# Side-chain swaps in a nanobody against TerB

The target was the tellurite resistance protein TerB from Maribacter, or possibly one domain of it: MENSKDSLNHHLGILFYAVAMADKKVHEKEHEMLKKKLSEALTQQGENPEDLTRNDALTIEGVFTRMQKINAESSTCFKQFCDYFDKNPSRFTPRLRKWVWNIAQAIASSSAQKNKSELILLGKLRLLFETQSHPESDNG

The starting binder was a nanobody of 114 residues: DVQLQESGGGLVQAGGSLRLSCAASGSISSFDMLGWWRQAPGKEREFVARIMSTGSIVLADSVKGRFTISIDSAENTLALQMNRLKPEDTAVYYCFAEGDGIYWGQGTQVTVSS

In silico complex, binder last:
Amino acid sequence: MENSKDSLNHHLGILFYAVAMADKKVHEKEHEMLKKKLSEALTQQGENPEDLTRNDALTIEGVFTRMQKINAESSTCFKQFCDYFDKNPSRFTPRLRKWVWNIAQAIASSSAQKNKSELILLGKLRLLFETQSHPESDNG
Amino acid sequence: DVQLQESGGGLVQAGGSLRLSCAASGSISSFDMLGWWRQAPGKEREFVARIMSTGSIVLADSVKGRFTISIDSAENTLALQMNRLKPEDTAVYYCFAEGDGIYWGQGTQVTVSS
């Protein structure tokens, strides 16, 4: 099980790419929205739940770009994120889940309004996060 | 379009047991995640349990140790075994499944009398 900051950043990049690629095309505004949200965290103009560094942001964006270059399938990338989340539920604190959700939603909102594939994927992400409420409380 | 139908609800005394089933119109093994939510009168929906296609199971803290979730591939059903029921478990129980989309059942009433 991989708990490193690099592993988290890698899978965040995969997730954000999966959202942008949900309708089988990444639009420039979706990539720009990711960059904007990462910049807001680095410059304290928004939440930064993991004390994100410039290197963390570069990793996330770099993974996004790499998935785009190889034209990776959205569903495959999303399933990879889900597998990571399932194996590392305590890594995803409520603050991190909210921050991740807000970025995913912002990316989806920057595309065409009629993109049902992005809305379905957001719904799946929301359910994934909600089916893990208080995962450590029973043993703590 | 996938259809989910719950069954097995009813009235039971506190401390009793019930087994809920959820039948799917398509192959239940084709879903990435299946599970149960519940809604008590006047309250928001509450997560109960889910099982992933990998076999990974999560239960809400309020039901851990009392409820068991399983898939019966031969009968093409999702099940929720509910033991040591409490009045607080009274709710409409909804099955859900996730694959190409997100699908919900119509719900089945569970009433636990004190």

Numbering runs sequentially along each chain rather than by an antibody scheme. The site on TerB comprised two helical stretches. One carried K79, C82 and the acidic pair D83 and D86. The other ran from I120 to T131, with G123 and K124 next to the hydrophobic L127 and L128. The nanobody met the first mainly with CDR2, and the second with CDR3 and the framework aromatics W37, F47 and W104.

Every structure here, and every gain, loss or lack of change, was computed rather than measured. Each trial modified the best design so far, the incumbent, and was judged against it.

## Trial 1: V58P and I102V

The first trial paired V58P in CDR2 with I102V in CDR3. V58 had only grazed target T131 and Q132, while I102 lay against target G123, K124 and L127. Predicted binding was reduced. P58 reached target D86, but binder M52 lost its contact there, and V102 no longer met target G123. Either the shorter side chain or proline's backbone constraint could have been responsible.

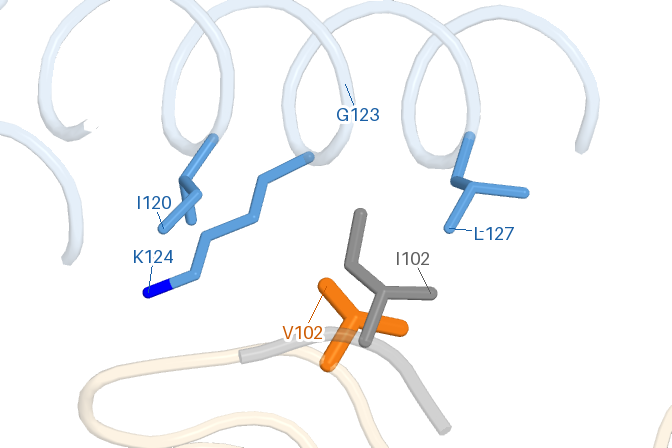
The I102V swap beside target I120, G123, K124 and L127, with the old side chain gray, the new one orange and target residues blue. Here and below, any dashes link polar atoms that lie close in one sampled model; the text counts only contacts that most of the models share.

## Trial 2: R50N, M52R and E98D

Here R50N and M52R in CDR2 accompanied E98D in CDR3. R50 had formed a salt bridge with target D86 and touched target T131, M52 had rested on D86 too, and E98 on target K124. The predicted effect was strongly negative, and the nanobody could not be placed reliably. Losing the salt bridge was a plausible cause, since asparagine is short and neutral, but the swaps could not be separated.

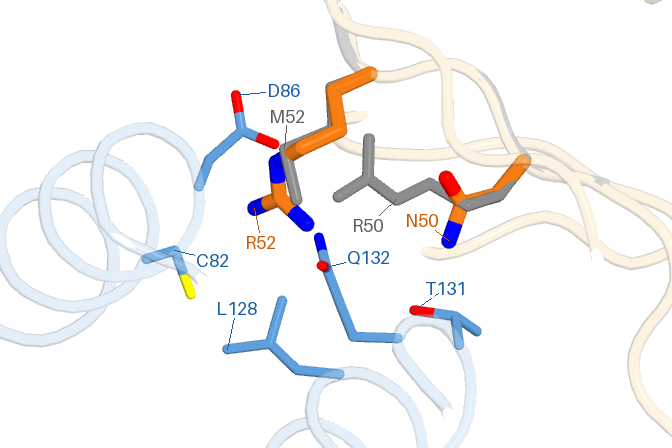
M52R and R50N with target C82, D86, L128 and T131.

## Trial 3: S56D and G101Y

S56D replaced a CDR2 serine hydrogen-bonded to target D86, and G101Y a CDR3 glycine at the fringe of target I120 and K124. Predicted affinity decreased sharply, with no dependable complex to inspect. An aspartate might have been repelled by D86, or the loop might not have accommodated a ring in place of glycine.

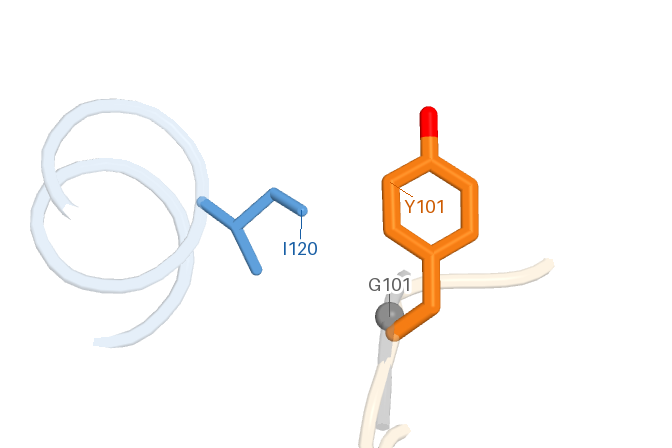
G101Y beside target I120.

## Trial 4: R50H and G99L

R50H changed the arginine paired with target D86, while G99L changed a CDR3 glycine whose backbone hydrogen-bonded to target K124. The pair was predicted to be very damaging, and no clear binding mode emerged. Histidine lacks arginine's reach and is mostly uncharged, and leucine restricts the backbone, so either polar contact may have suffered.

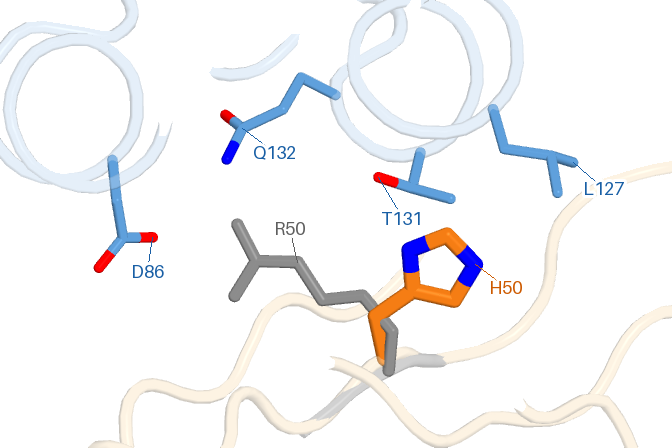
R50H with target D86, L127, T131 and Q132.

## Trial 5: E98V

The single swap E98V replaced the glutamate lying against target K124. The predicted effect was negative. Valine still touched K124, and binder M33 gained a contact with target L128, so the contacts did not explain the loss. Possibly a β-branched residue suited this part of CDR3 poorly.

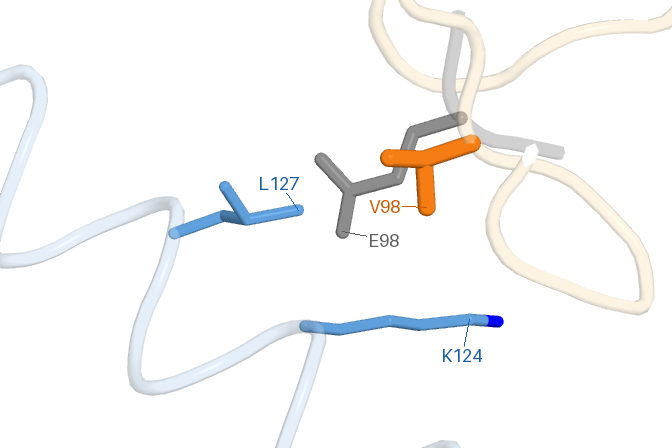
E98V beside target K124 and L127.

## Trial 6: D32E and M52R

D32E lengthened a CDR1 acid that had just brushed target K79, and M52R replaced the methionine resting on target D86. Predicted binding improved, and both swaps entered the incumbent.

R52 formed salt bridges with target D83 and D86 and lay against target C82, although it also approached the like charge of target K79. E32 stayed peripheral, while binder M33 and F96 gained contacts with target L127. A long cation facing two carboxylates seemed the likeliest explanation, though neither swap was tested alone.

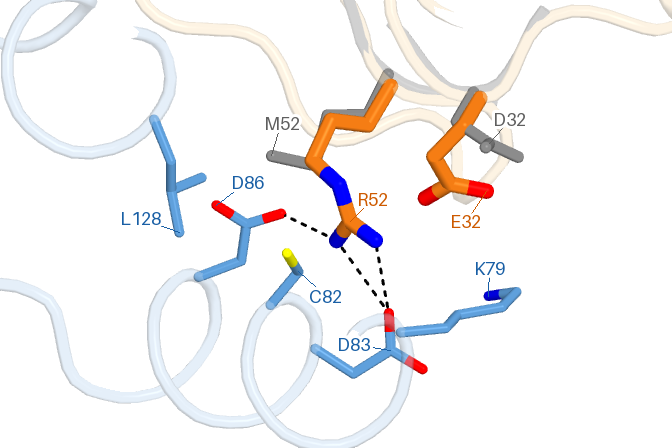
M52R and D32E with target K79, C82, D83 and D86.

## Trial 7: M33H

In CDR1, M33H replaced the methionine that now touched target L127. By the model, this variant was less likely to bind. H33 met target C82 instead. Binder R50 gained a hydrogen bond to target T131 and binder R52 was no longer close to target K79, but binder W37 lost T131 and binder S56 lost its bond to target D86. A flexible, nonpolar chain probably suited the leucine surface better than a polar ring.

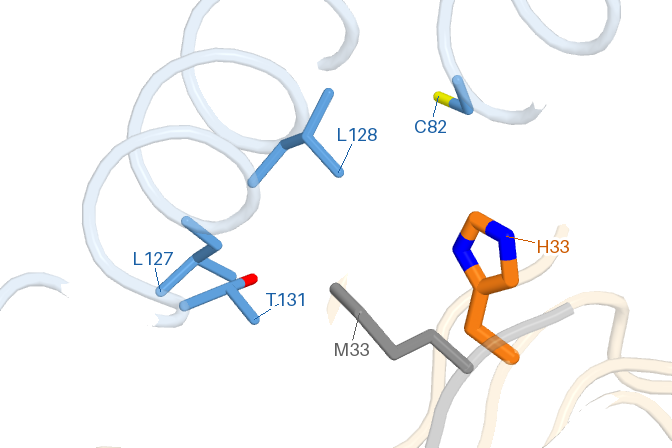
M33H among target C82, L127, L128 and T131.

## Trial 8: R50H and I102Y

R50H returned, this time with I102Y. The arginine had engaged target D86 and T131, and the isoleucine target G123, K124 and L127. Predicted binding was greatly reduced, and the complex had no trustworthy geometry. Besides the probable loss of the salt bridge, tyrosine may have been too large to sit so close to the helix.

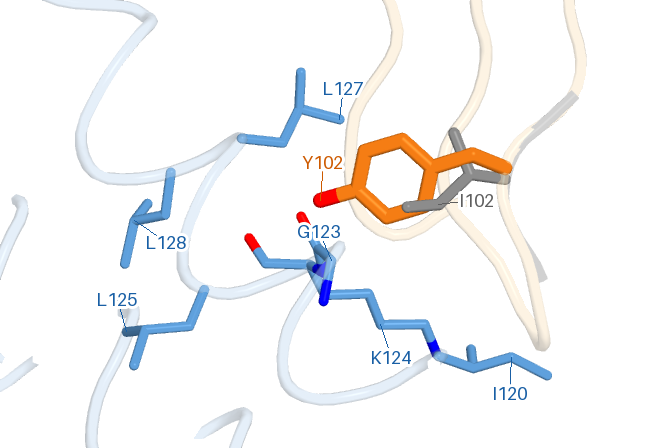
I102Y with target I120, G123, K124 and L127.

## Trial 9: S56G

S56G removed the side chain that hydrogen-bonded to target D86. Predicted affinity decreased. Glycine made no persistent contact with TerB, which suggested that a side chain was useful here, whether for touching D86 or for steadying CDR2.

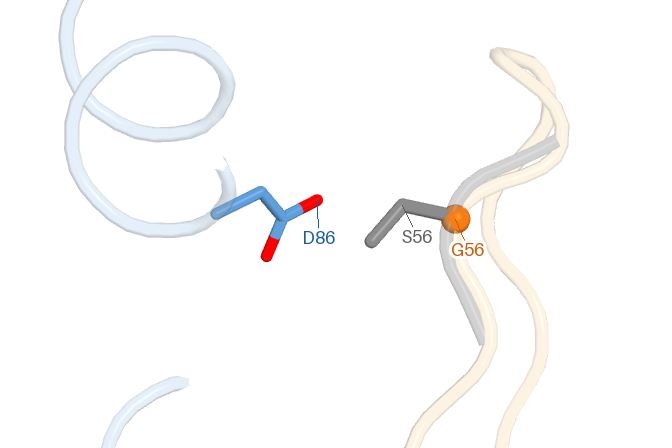
S56G beside target D86.

## Trial 10: S53D and V58A

Two CDR2 swaps came together: S53D, at a serine in glancing contact with target K79, and V58A, at a valine resting on target Q132. The combination was predicted to be damaging. D53 made a salt bridge with K79, but A58 only skimmed target T131 and Q132. Binder M33 also lost target L127, and binder S56 its bond to target D86. These losses apparently outweighed any benefit from the new ion pair.

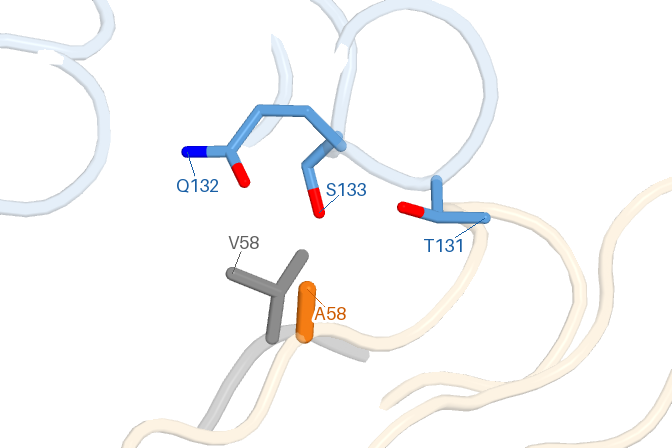
V58A with target T131, Q132 and S133.

## Trial 11: S56V

S56V put a nonpolar branch in place of the hydroxyl bonded to target D86. Predicted affinity increased, and the variant became the incumbent. V56 lay against D86 without a hydrogen bond. Taken with the glycine result, this suggested that filling the space mattered more than the bond, for which water could readily compete.

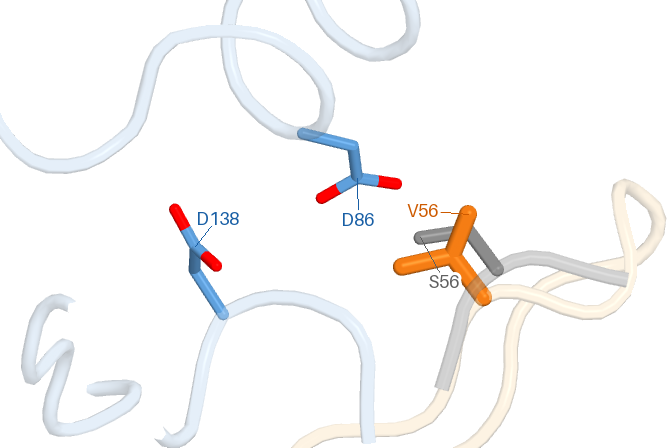
S56V with target D86 and D138.

## Trial 12: S53D

S53D was now tried alone, again at the serine on the edge of target K79. Predicted binding was essentially unchanged, and the swap was not kept. D53 formed a salt bridge with K79, and binder E32 gained one with target K124. Exposed ion pairs often repay little more than the cost of shedding water, which may have been the case here.

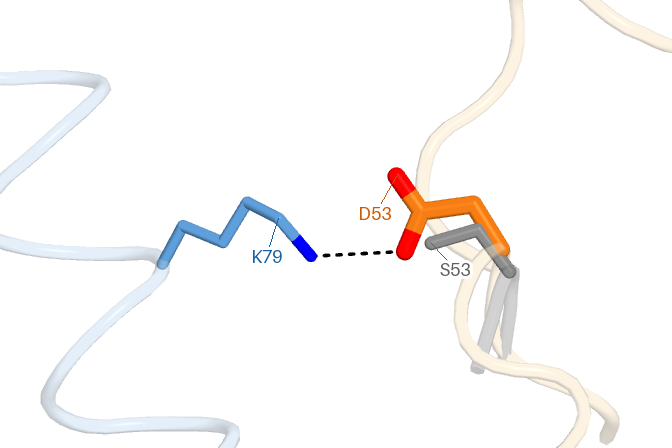
S53D beside target K79.

## Trial 13: R50Y and G99Y

R50Y and G99Y introduced two tyrosines. R50 had held target D86 by a salt bridge and target T131 by a hydrogen bond, while the G99 backbone bonded to target K124. The model rated the variant far less likely to bind and gave it no reliable orientation. Tyrosine could not supply the positive charge, and a ring at 99 may have distorted CDR3.

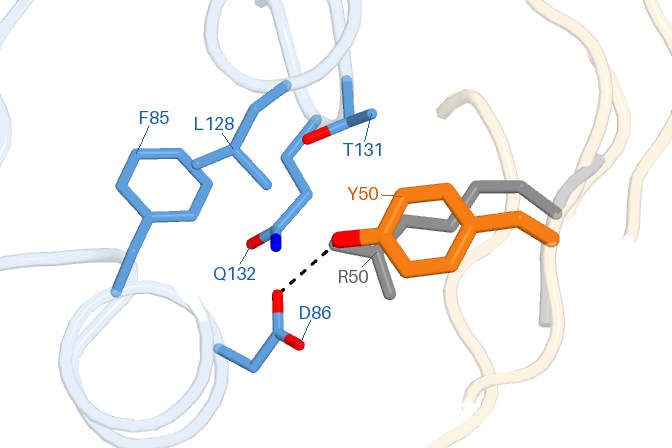
R50Y with target F85, D86, L128 and T131.

## Trial 14: S53I, I57A and I102W

This trial combined S53I and I57A in CDR2 with I102W. S53 and I57 had made only marginal contact with target K79 and N139, respectively, whereas I102 sat against target G123, K124 and L127. The predicted effect was large and negative, leaving the binding geometry uncertain. Crowding by tryptophan was a reasonable suspect, though the other swaps could have disturbed CDR2.

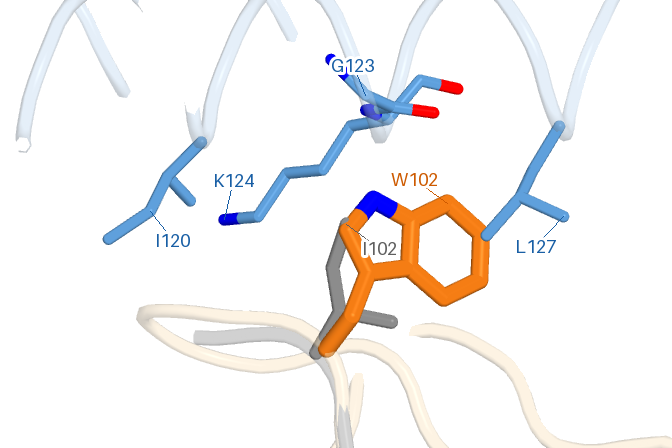
I102W with target I120, G123, K124 and L127.

## Trial 15: F31M, S53D and E98A

F31M, S53D and E98A altered all three loops. F31 had no lasting contact with TerB, S53 grazed target K79, and E98 lay against target K124. The predicted effect was positive, and all three swaps were carried forward.

M31 stayed off the target, D53 only brushed K79, and A98 still touched K124. Binder E32 gained a salt bridge with K124, and binder M33 reached target L128. Alanine may have left room for CDR1 to settle, but each new contact had appeared earlier without a gain, so the cause remained open.

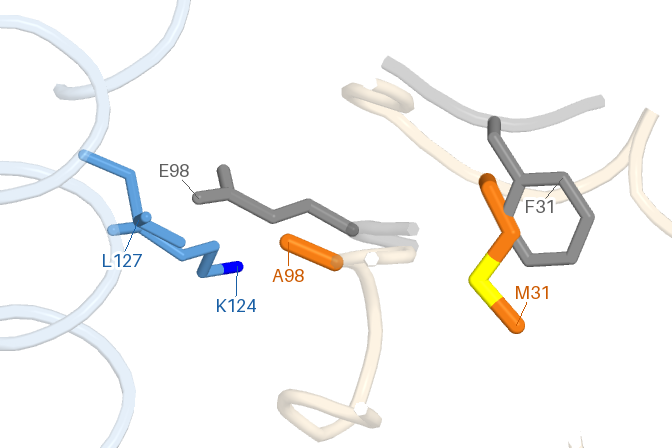
E98A and F31M with target K124 and L127.

## Trial 16: R50E

R50E reversed the charge of the residue that bridged to target D86 and now touched target L128. Predicted affinity decreased steeply. The nanobody shifted, leaving E50 in faint contact with target L127. Binder R52 lost target C82 and its bridge to target D83, and binder V56 came away from D86. Repulsion from the acidic patch was the likely reason, and this lone swap supported the earlier suspicion that R50 anchored CDR2.

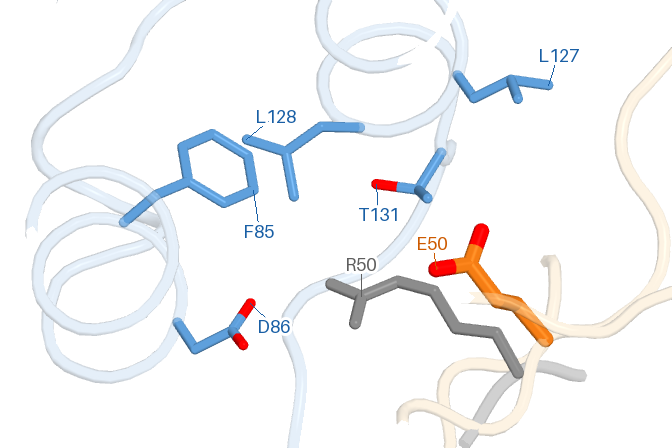
R50E with target F85, D86, L127, L128 and T131.

## Trial 17: S29L, V58S and A98E

S29L in CDR1 came with V58S and the reversal A98E. S29 had no regular partner on TerB, V58 rested on target T131, and A98 on target K124. Predicted binding was much reduced.

L29 remained off the target, S58 only skimmed target D86, and E98 kept the K124 contact. Binder M33 lost target L127 and L128, and binder V56 lost D86. Glutamate may have displaced CDR1, but trading valine for a polar serine could also have loosened the fit.

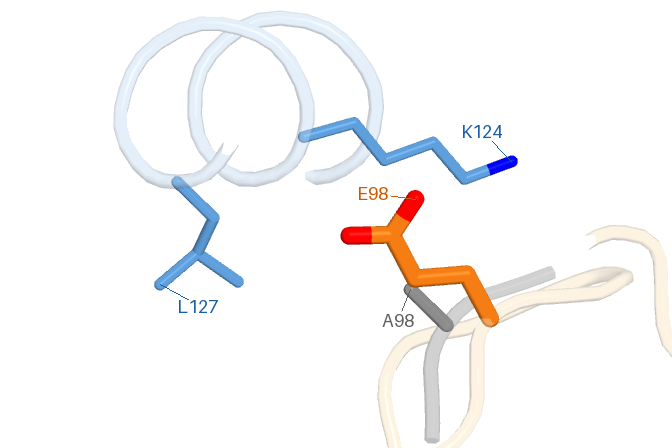
A98E beside target K124 and L127.

## Trial 18: R52E and I102Y

R52E was paired with I102Y. R52 had touched target C82 and bridged to target D83 and D86, while I102 covered target I120, G123, K124 and L127. The swaps were predicted to be severely damaging, and no credible complex resulted. A carboxylate facing two aspartates and a bulky ring against the helix were both plausible causes.

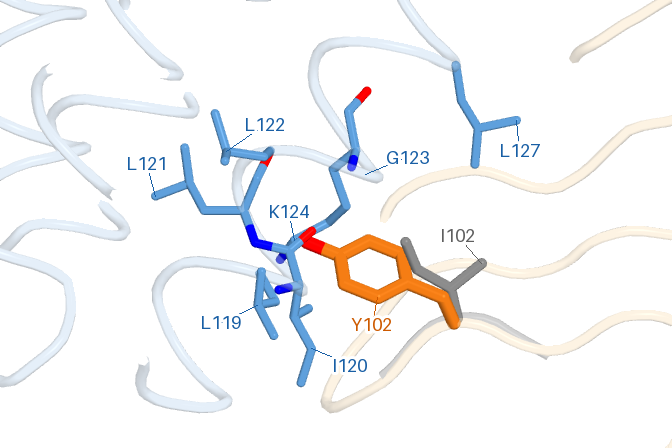
I102Y with target I120, G123, K124 and L127.

## The best design and what TerB wants

The best design came from trial 15 and carried F31M, D32E, M52R, S53D, S56V and E98A. Its predicted binding was greatly improved over the start, and its interface was modelled with confidence.

Its sequence was: DVQLQESGGGLVQAGGSLRLSCAASGSISSMEMLGWWRQAPGKEREFVARIRDTGVIVLADSVKGRFTISIDSAENTLALQMNRLKPEDTAVYYCFAAGDGIYWGQGTQVTVSS

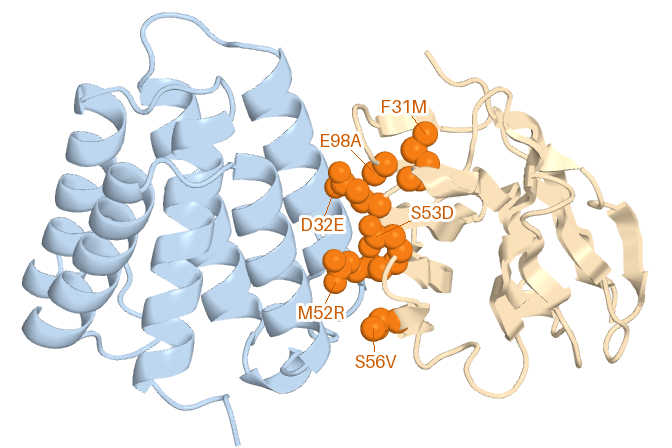
The final complex, with TerB pale blue, the nanobody pale orange and the side chains that differ from the start as orange spheres.

Opposite target D83 and D86, the predictions favored long, positively charged side chains at binder positions 50 and 52. Every variant lacking R50 fared far worse, although only R50E tested that position alone. Nearby, they preferred valine to serine or glycine at binder 56, and no variant that replaced binder V58 came out ahead.

Along the helix bearing target L127 and L128, they favored a nonpolar binder surface built from M33, F96, I102 and W104, with W37 and F47 beside target E130. Target K124 was met by the backbone of binder G99, the charge of E32 and the small A98, though the evidence for those choices, as for I102, came from combined swaps.

The predictions argued against acids facing the target's aspartates, histidine at binder 33 and valine at 98, and less directly against bulky residues at 99, 101 and 102. An extra salt bridge at the rim brought no predicted gain by itself. What they favored was positive charge over the acidic patch, with closely fitting nonpolar side chains around it.